Side-chain changes in a minibinder against phosphoribosylglycinamide formyltransferase 1

The starting design was an 84-residue minibinder that laid its beta strands against phosphoribosylglycinamide formyltransferase 1 from Actinomycetota. All structures and changes in binding described here were computed, not measured.

Target sequence, possibly a single domain of the protein: MRIAVLASGSGTILQAMIEASIPIQLVVTDRQCTAETIATHNNITLIRVERNSYGKDFDRDTYTCEVRDALIDHKIDLIAMAGFGTILNKPIYDDFSNRILNTHPSLLPSFPGWHAVEEALEYGVK

Starting binder sequence: GRPRVYLIREGPNQYTLAYVDERGRVAAQASVLYEETPDRSFALLIIEYPDPRGRIRPKVLVLRDVTLEEVVERYRRLVERLRR

Computed backbone of the complex, before any changes:
């Protein structure tokens, strides 16, 4: 299994994955950040896909395709979104739909005392 | 009450685990990828929990050849150990 980590900041999740002896094939960043230093110090291939805009004129489709192409080129099987600061859209989800692990779930369980999986999914906690 | 673990399905092979303490507070959350074929299984857990100073810290687990129920139990036991 070939794992990539997408990060934009401190890289604490990347560091924890390395400490757990998870082989990481690629780190992708959208900006200069500490995660880049962690990658290079651990001899992990690093690709920075910089944004050309942070305003409303940002071409998210083209940016997402560039990230996707880098992942495909490195034969990535699983993507860990570990503090990546650019929202990616449909092109990457078309190619990696069940292989993108998002960190930082946005919701607490809506049903305290409830632990039936399918009922939680039916109420659309996500 | 007593602590509870919630398993929330986010997608076909993606889950959130939440350890909710006796006061109803989330004491740890995990983002989980779980894949199972007839011959094998694979789980990756990225767990975020507060350390004694209140800083949120990550802990990562990789589990092989486990059921999803075993993933939940391993998560529960790890969180309880981290809370000591």
């Amino acid at each position: 299994m070939r794992i990539a980590v997408l990060a934009s900041g401190s890289g604490t999740i990347l560091q924890a994955m390395i400490e757990a002896s998870i082989p990481i094939q690629l780190v992708v960043t959208d900006r200069q950040c500490t995660a880049e230093t962690i990658a290079t110090h651990n001899n992990i291939t690093l690709i920075r896909v910089e944004r050309n805009s942070y305003g409303k004129d940002f071409d998210r489709d083209t940016y997402t395709c560039e990230v996707r192409d880098a992942l495909i080129d490195h034969k990535i099987d699983l993507i860990a979104m570990a503090g990546f600061g650019t929202i990616l859209n449909k092109p990457i989800y078309d190619d990696f739909s069940n292989r993108i692990l998002n960190t930082h779930p946005s919701l607490l369980p809506s049903f305290p005392g409830w632990h039936a999986v399918e009922e939680a999914l039916e109420y659309g906690v996500k | 009450g007593r602590p509870r673990v919630y398993l929330i399905r986010e997608g076909p092979n993606q889950y959130t685990l939440a350890y909710v303490d006796e006061r109803g507070r989330v004491a740890a959350q995990a983002s989980v990828l779980y894949e199972e074929t007839p011959d094998r299984s694979f789980a990756l857990l990225i767990i975020e929990y507060p350390d004694p100073r209140g800083r949120i810290r990550p802990k990562v687990l990789v589990l092989r050849d486990v059921t999803l129920e075993e993933v939940v139990e391993r998560y529960r036991r790890l969180v309880e150990r981290l809370r000591r």

Binder L33, F42, L44 and I46, on strands 3 and 4, covered a largely hydrophobic target surface made of M1, I13, L78, L101 and T103. From strand 5, binder P58, V60 and V62 lay along the target helix bearing T12, I13, A16, M17 and A20, and on the nearby loop residue I22. Binder N13, Q14 and S31 hydrogen-bonded to the target backbone at N98, I100 and N102, respectively.

1. E10T/E35K underperformed the starting design in silico and was dropped. Binder position 10, on strand 1, had no lasting target contact with either side chain. On strand 3, E35 had grazed target M1 and R99, whereas lysine grazed N98 and R99. A positive charge near that arginine may have been unfavorable, though the two changes were not separated.

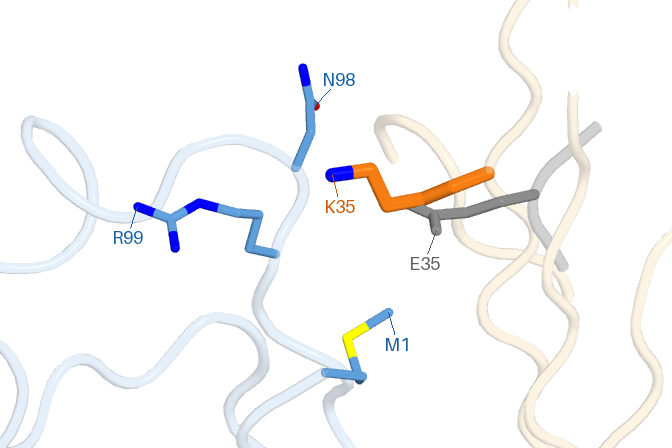
E35K beside target M1, N98 and R99, with the old side chain in gray, the new one in orange and target residues in blue. Here and below, any dashes link polar atoms that lie close in one sampled model; the text goes by what most predictions agree on, which may be fewer bonds.

2. P50Y performed about as well as the starting design and was not kept. Neither proline nor tyrosine at this strand 4 position held a contact with the target. Elsewhere, the hydrogen bond to the target N98 backbone passed from binder N13 to Q14, and binder L33 reached target M1.

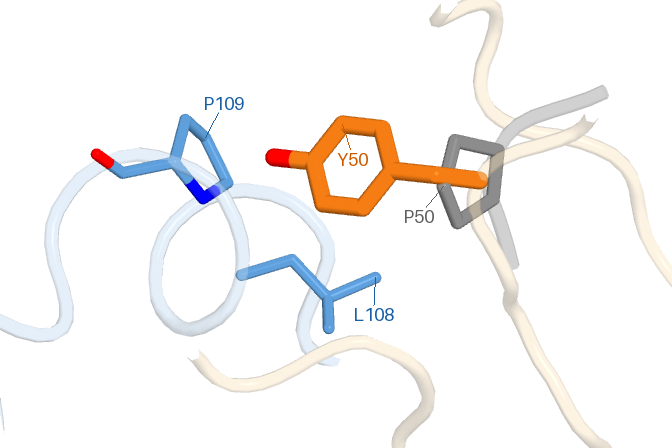
P50Y near target L108 and P109, with the old binder superimposed on the new pose.

3. V5I/V62G outperformed the starting design in silico by a wide margin and became the best design so far. On strand 1, where V5 had made no stable contact, I5 rested against target V117 and formed a backbone-to-backbone hydrogen bond with it. On strand 5, glycine gave up most of the valine's contact with target I22. The binder shifted, its L44 now reaching target I22 and its N13 losing hold of target N98. Removing a side chain may have let the sheet settle differently, but this variant alone could not assign the gain.

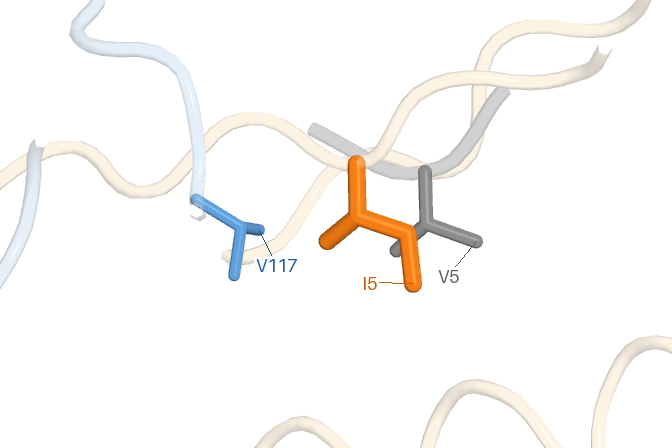
V5I next to target V117.

4. N13L/I46H severely underperformed the best design so far, and no reliable pose was predicted. Binder loop residue N13 had only brushed target N98, while I46 had sat against target I13, L101 and T103. A polar histidine in that mostly nonpolar site was the likelier cause, although N13L could have contributed. Both changes were discarded.

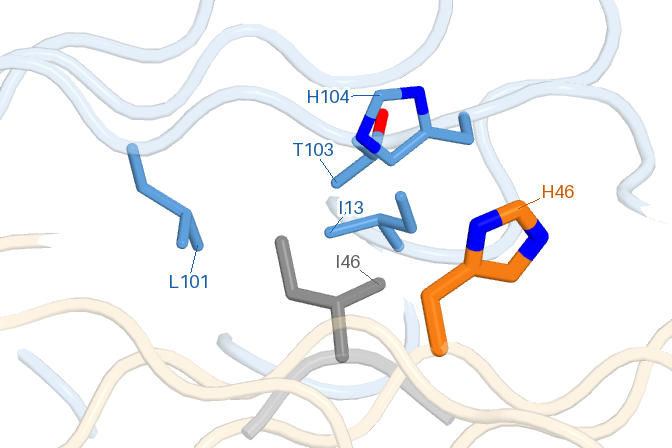
I46H with target I13, L101, T103 and H104.

5. I8M/V20Y came out level with the best design so far and was set aside. On strand 1, methionine lost the contact that I8 had made with target W114, while position 20 on strand 2 stayed out of the interface. Binder N13 regained its hydrogen bond and packing with target N98, possibly offsetting the loss.

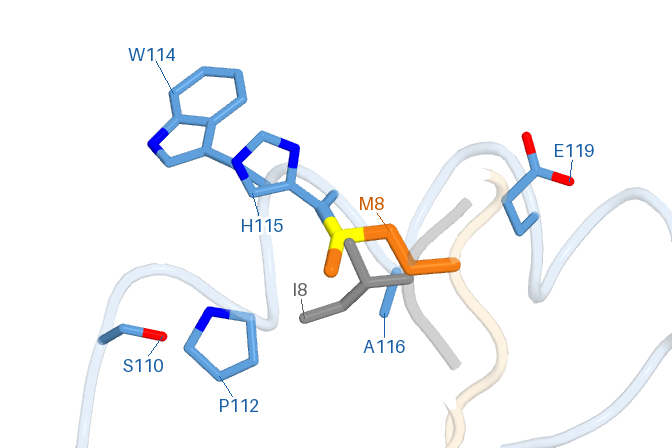
I8M near target P112, W114, H115 and A116.

6. The reversion I5V made no clear difference in silico, so I5 stayed. Valine formed its backbone hydrogen bond with target Y123 instead of V117, and binder R4 gained a salt bridge to target E122. Since this variant differed from the start only by V62G, the glycine appeared to account for the large gain in variant 3.

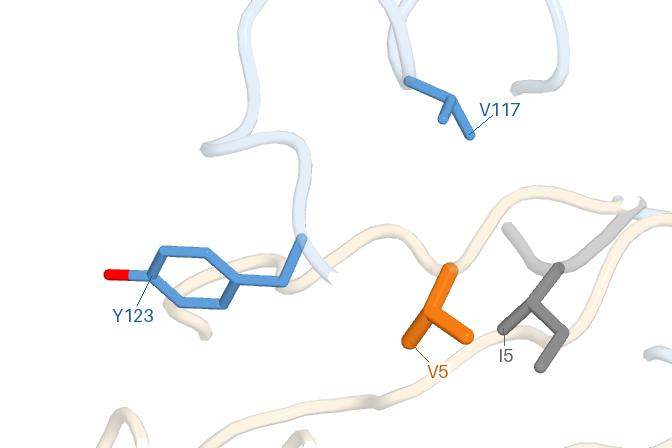
I5V with target V117 and Y123.

7. With E48Q, the binder outperformed the best design so far in silico, and the change was carried forward. The strand 4 glutamate had only skimmed target T103, H104 and P105, whereas glutamine packed against P105. The pose shifted, bringing binder I8 onto target A120 and restoring the bond from binder N13 to the target N98 backbone. A neutral amide is less costly to shield from water than a carboxylate, which may explain its better fit beside the proline ring.

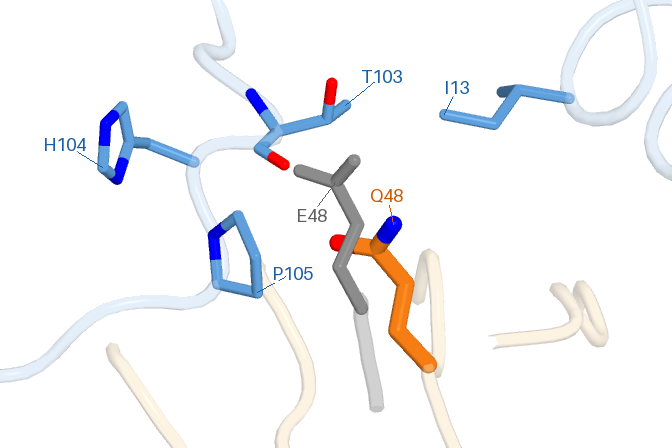
E48Q beside target I13, T103, H104 and P105.

8. E10M/Q14V roughly matched the best design so far and was not adopted. Binder position 10 again stayed clear of the target. On strand 2, valine could not keep the glutamine's hydrogen bond to the target I100 backbone, and binder N13 lost its bond too. New contacts may have compensated, including a hydrogen bond from binder Q29 to the target S106 backbone.

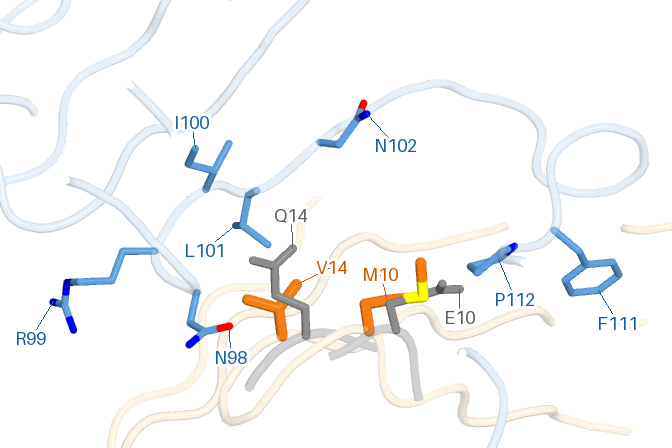
Q14V and E10M with target N98 to N102, F111 and P112.

9. R9M/I46F underperformed heavily in silico and was rejected. Position 9, on strand 1, lay outside the interface before and after. F46 retained the isoleucine's contacts with target I13, L101 and T103 and added M17 and A80, but binder S31 came off target L101 and binder N13 lost its bond to target N98. The ring may have been too bulky despite touching more of the target, though its effect was not isolated from R9M.

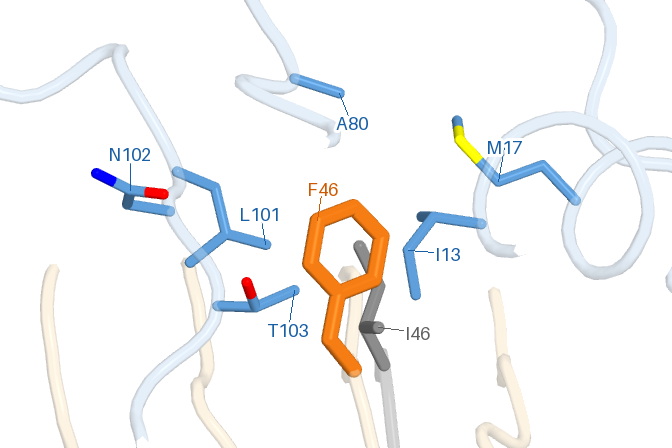
I46F among target I13, M17, A80, L101 and T103.

10. L33F/P50Y outperformed the best design so far in silico, and both changes were kept. On strand 3, F33 still met target L78 but exchanged L101 for M1. On strand 4, Y50 lay against target L108, where proline had made no contact. Binder F42 also reached target I3, and binder Q14 took over from N13 in bonding to target N98. Either aromatic ring could have helped by covering hydrophobic surface. P50Y had been neutral in variant 2, but that was before the pose shifted.

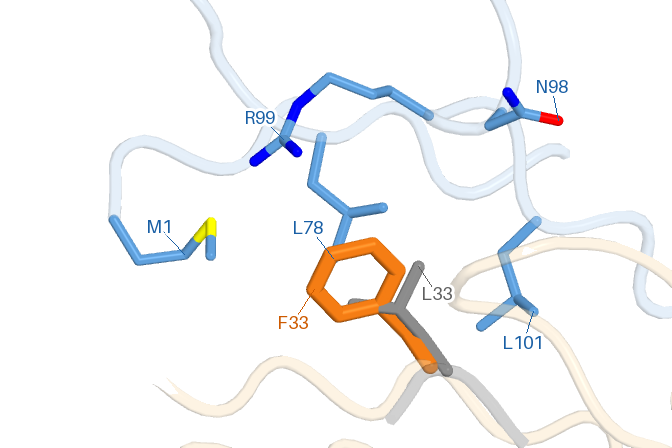
L33F with target M1, L78, N98, R99 and L101.

11. R9K/F33T underperformed the best design so far and went no further. Binder position 9 remained out of contact. T33 kept target L78 but lost M1, while binder F42 and L44 parted from target I3 and L101, respectively. A small polar side chain probably covered this hydrophobic patch less well than phenylalanine.

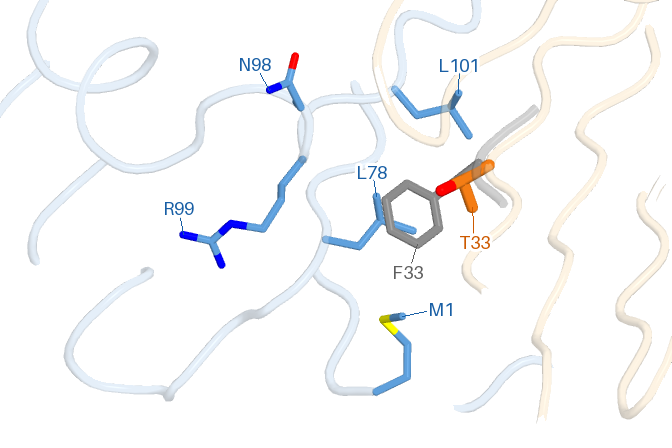
F33T beside target M1, L78, N98, R99 and L101.

12. P12R/V26A left predicted binding about the same, and neither loop change was retained. R12 lay on target N98 as proline had and added a backbone hydrogen bond to it, while binder Q14 lost its own bond there. A26 kept target L107 and F111 but no longer reached L108. Added packing, including binder A18 on target F111, may have balanced these losses.

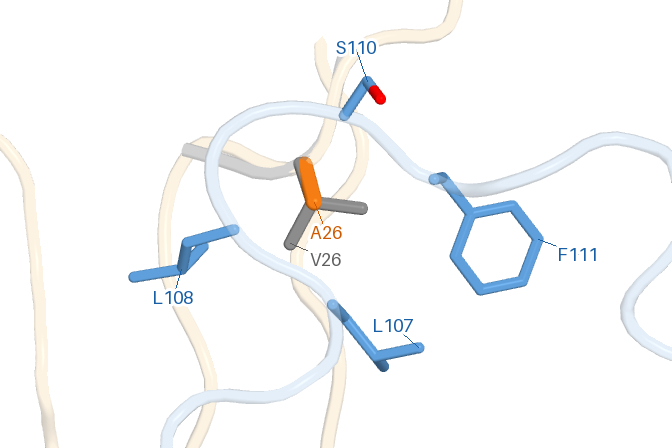
V26A near target L107, L108, S110 and F111.

13. R4E/E35S was on a par with the best design so far, which stayed in place. On strand 1, E4 met target K126, where arginine had had no regular partner, and binder Y6 settled on target L121. Serine removed the salt bridge that binder E35 had by now formed with target R99, suggesting that this pairing was dispensable or compensated.

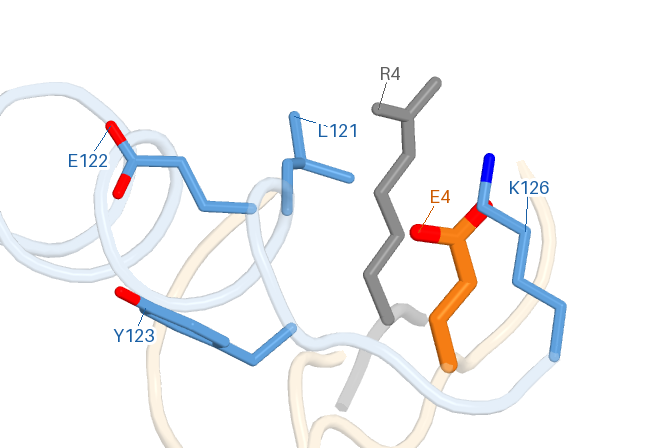
R4E with target L121, E122, Y123 and K126.

14. Y6H neither outperformed nor underperformed the best design so far and was left out. The strand 1 tyrosine had lightly touched target L121, whereas histidine rested on target E122. Binder L44 lost contact with target L101 at no evident net cost.

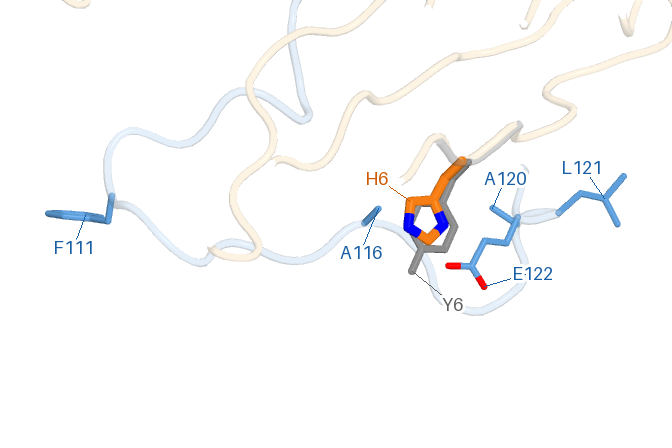
Y6H near target F111, A116, A120, L121 and E122.

15. L44I/I56P underperformed by a large margin in silico and was discarded. On strand 4, I44 kept target I22 but lost L101. On strand 5, P56 lost the isoleucine's contact with target L108. The pose moved, drawing binder Q48 off target P105 and binder P58 off target A16, while binder I8 and A18 met target W114. Proline lacks a backbone NH and may have distorted the strand, but the altered branching at position 44 could also have mattered.

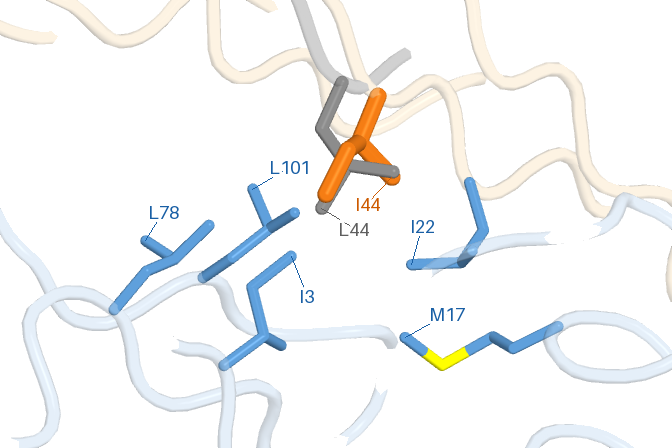
L44I among target I3, M17, I22, L78 and L101.

16. P3A had no appreciable effect in silico and was not kept. This binder loop position made no persistent target contact as either proline or alanine.

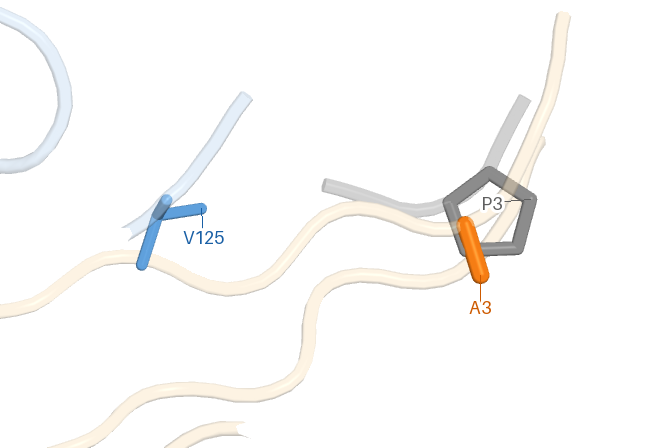
P3A with target V125.

17. Y6A/L7A held level with the best design so far without replacing it. Binder L7 had packed against target Y123 and binder Y6 had grazed target L121, while the alanines made only glancing contacts around target A120 and L121. These large strand 1 side chains apparently added little to predicted binding.

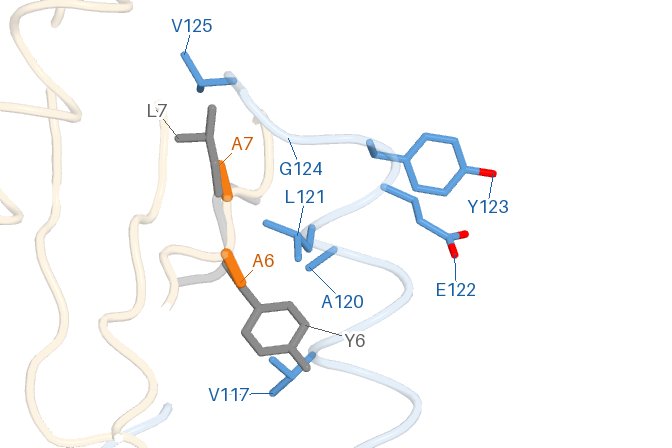
L7A and Y6A near target V117, A120, L121 and Y123.

18. F33W performed much like the best design so far, so phenylalanine remained. Tryptophan kept target M1 and L78 and extended to N98 and R99. However, binder E35 lost its salt bridge to target R99, and binder F42 and L44 lost target I3 and L101. The larger ring seemed to gain contacts at its neighbors' expense.

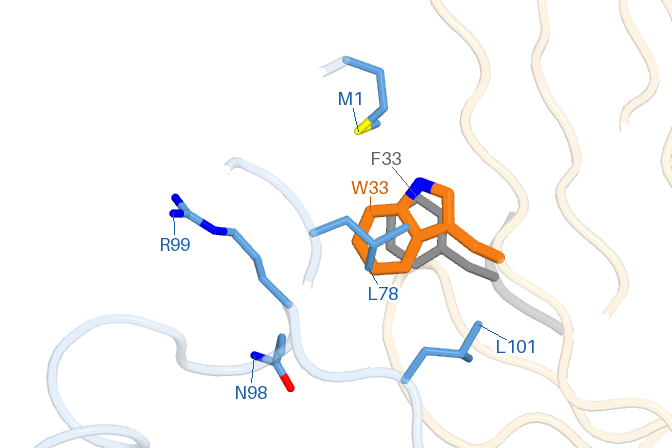
F33W among target M1, L78, N98, R99 and L101.

19. L44T/I56A greatly underperformed in silico and was dropped. T44 kept target L101 but lost I22, and A56 no longer reached target L108. Both changes removed hydrophobic bulk. Here the same positions as in variant 15 suffered without a proline, which pointed to lost packing as a cause, though neither variant showed which position mattered more.

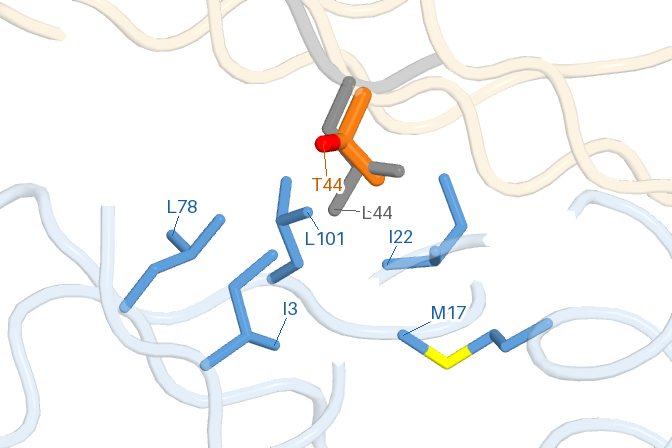
L44T with target I3, M17, I22, L78 and L101.

The best design overall was variant 10, carrying V5I/L33F/E48Q/P50Y/V62G. It far outperformed the start in silico, and its interface was predicted with confidence.

Final binder sequence: GRPRIYLIREGPNQYTLAYVDERGRVAAQASVFYEETPDRSFALLIIQYYDPRGRIRPKVLGLRDVTLEEVVERYRRLVERLRR

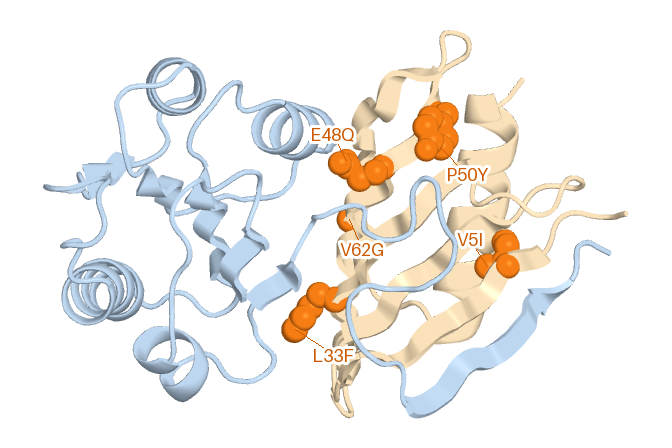
The final complex, with the target in pale blue, the binder in pale orange and side chains that differ from the start as orange spheres.

Against this target, the predictions favored a hydrophobic sheet face with carefully sized side chains. Binder I46 sat on target I13, L101 and T103, and binder L44 on target I22 and L101. Binder F33 and F42 covered target M1, I3 and L78, with tryptophan also tolerated at position 33. Binder P58 and V60 followed the target helix, and glycine was preferred to valine at binder position 62. Along the target loop bearing P105 and L108, the favored arrangement was a neutral glutamine at binder position 48, with Y50 and I56 supplying nonpolar surface.

Binder Q14, Q29 and S31 added hydrogen bonds to the target backbone, although Q14 was replaceable, as were several strand 1 and loop side chains. On the evidence of paired changes, the predictions argued against histidine or phenylalanine at binder position 46, replacing L44 and I56 together, a small polar residue at position 33 and, more tentatively, a positive charge at position 35 beside target R99.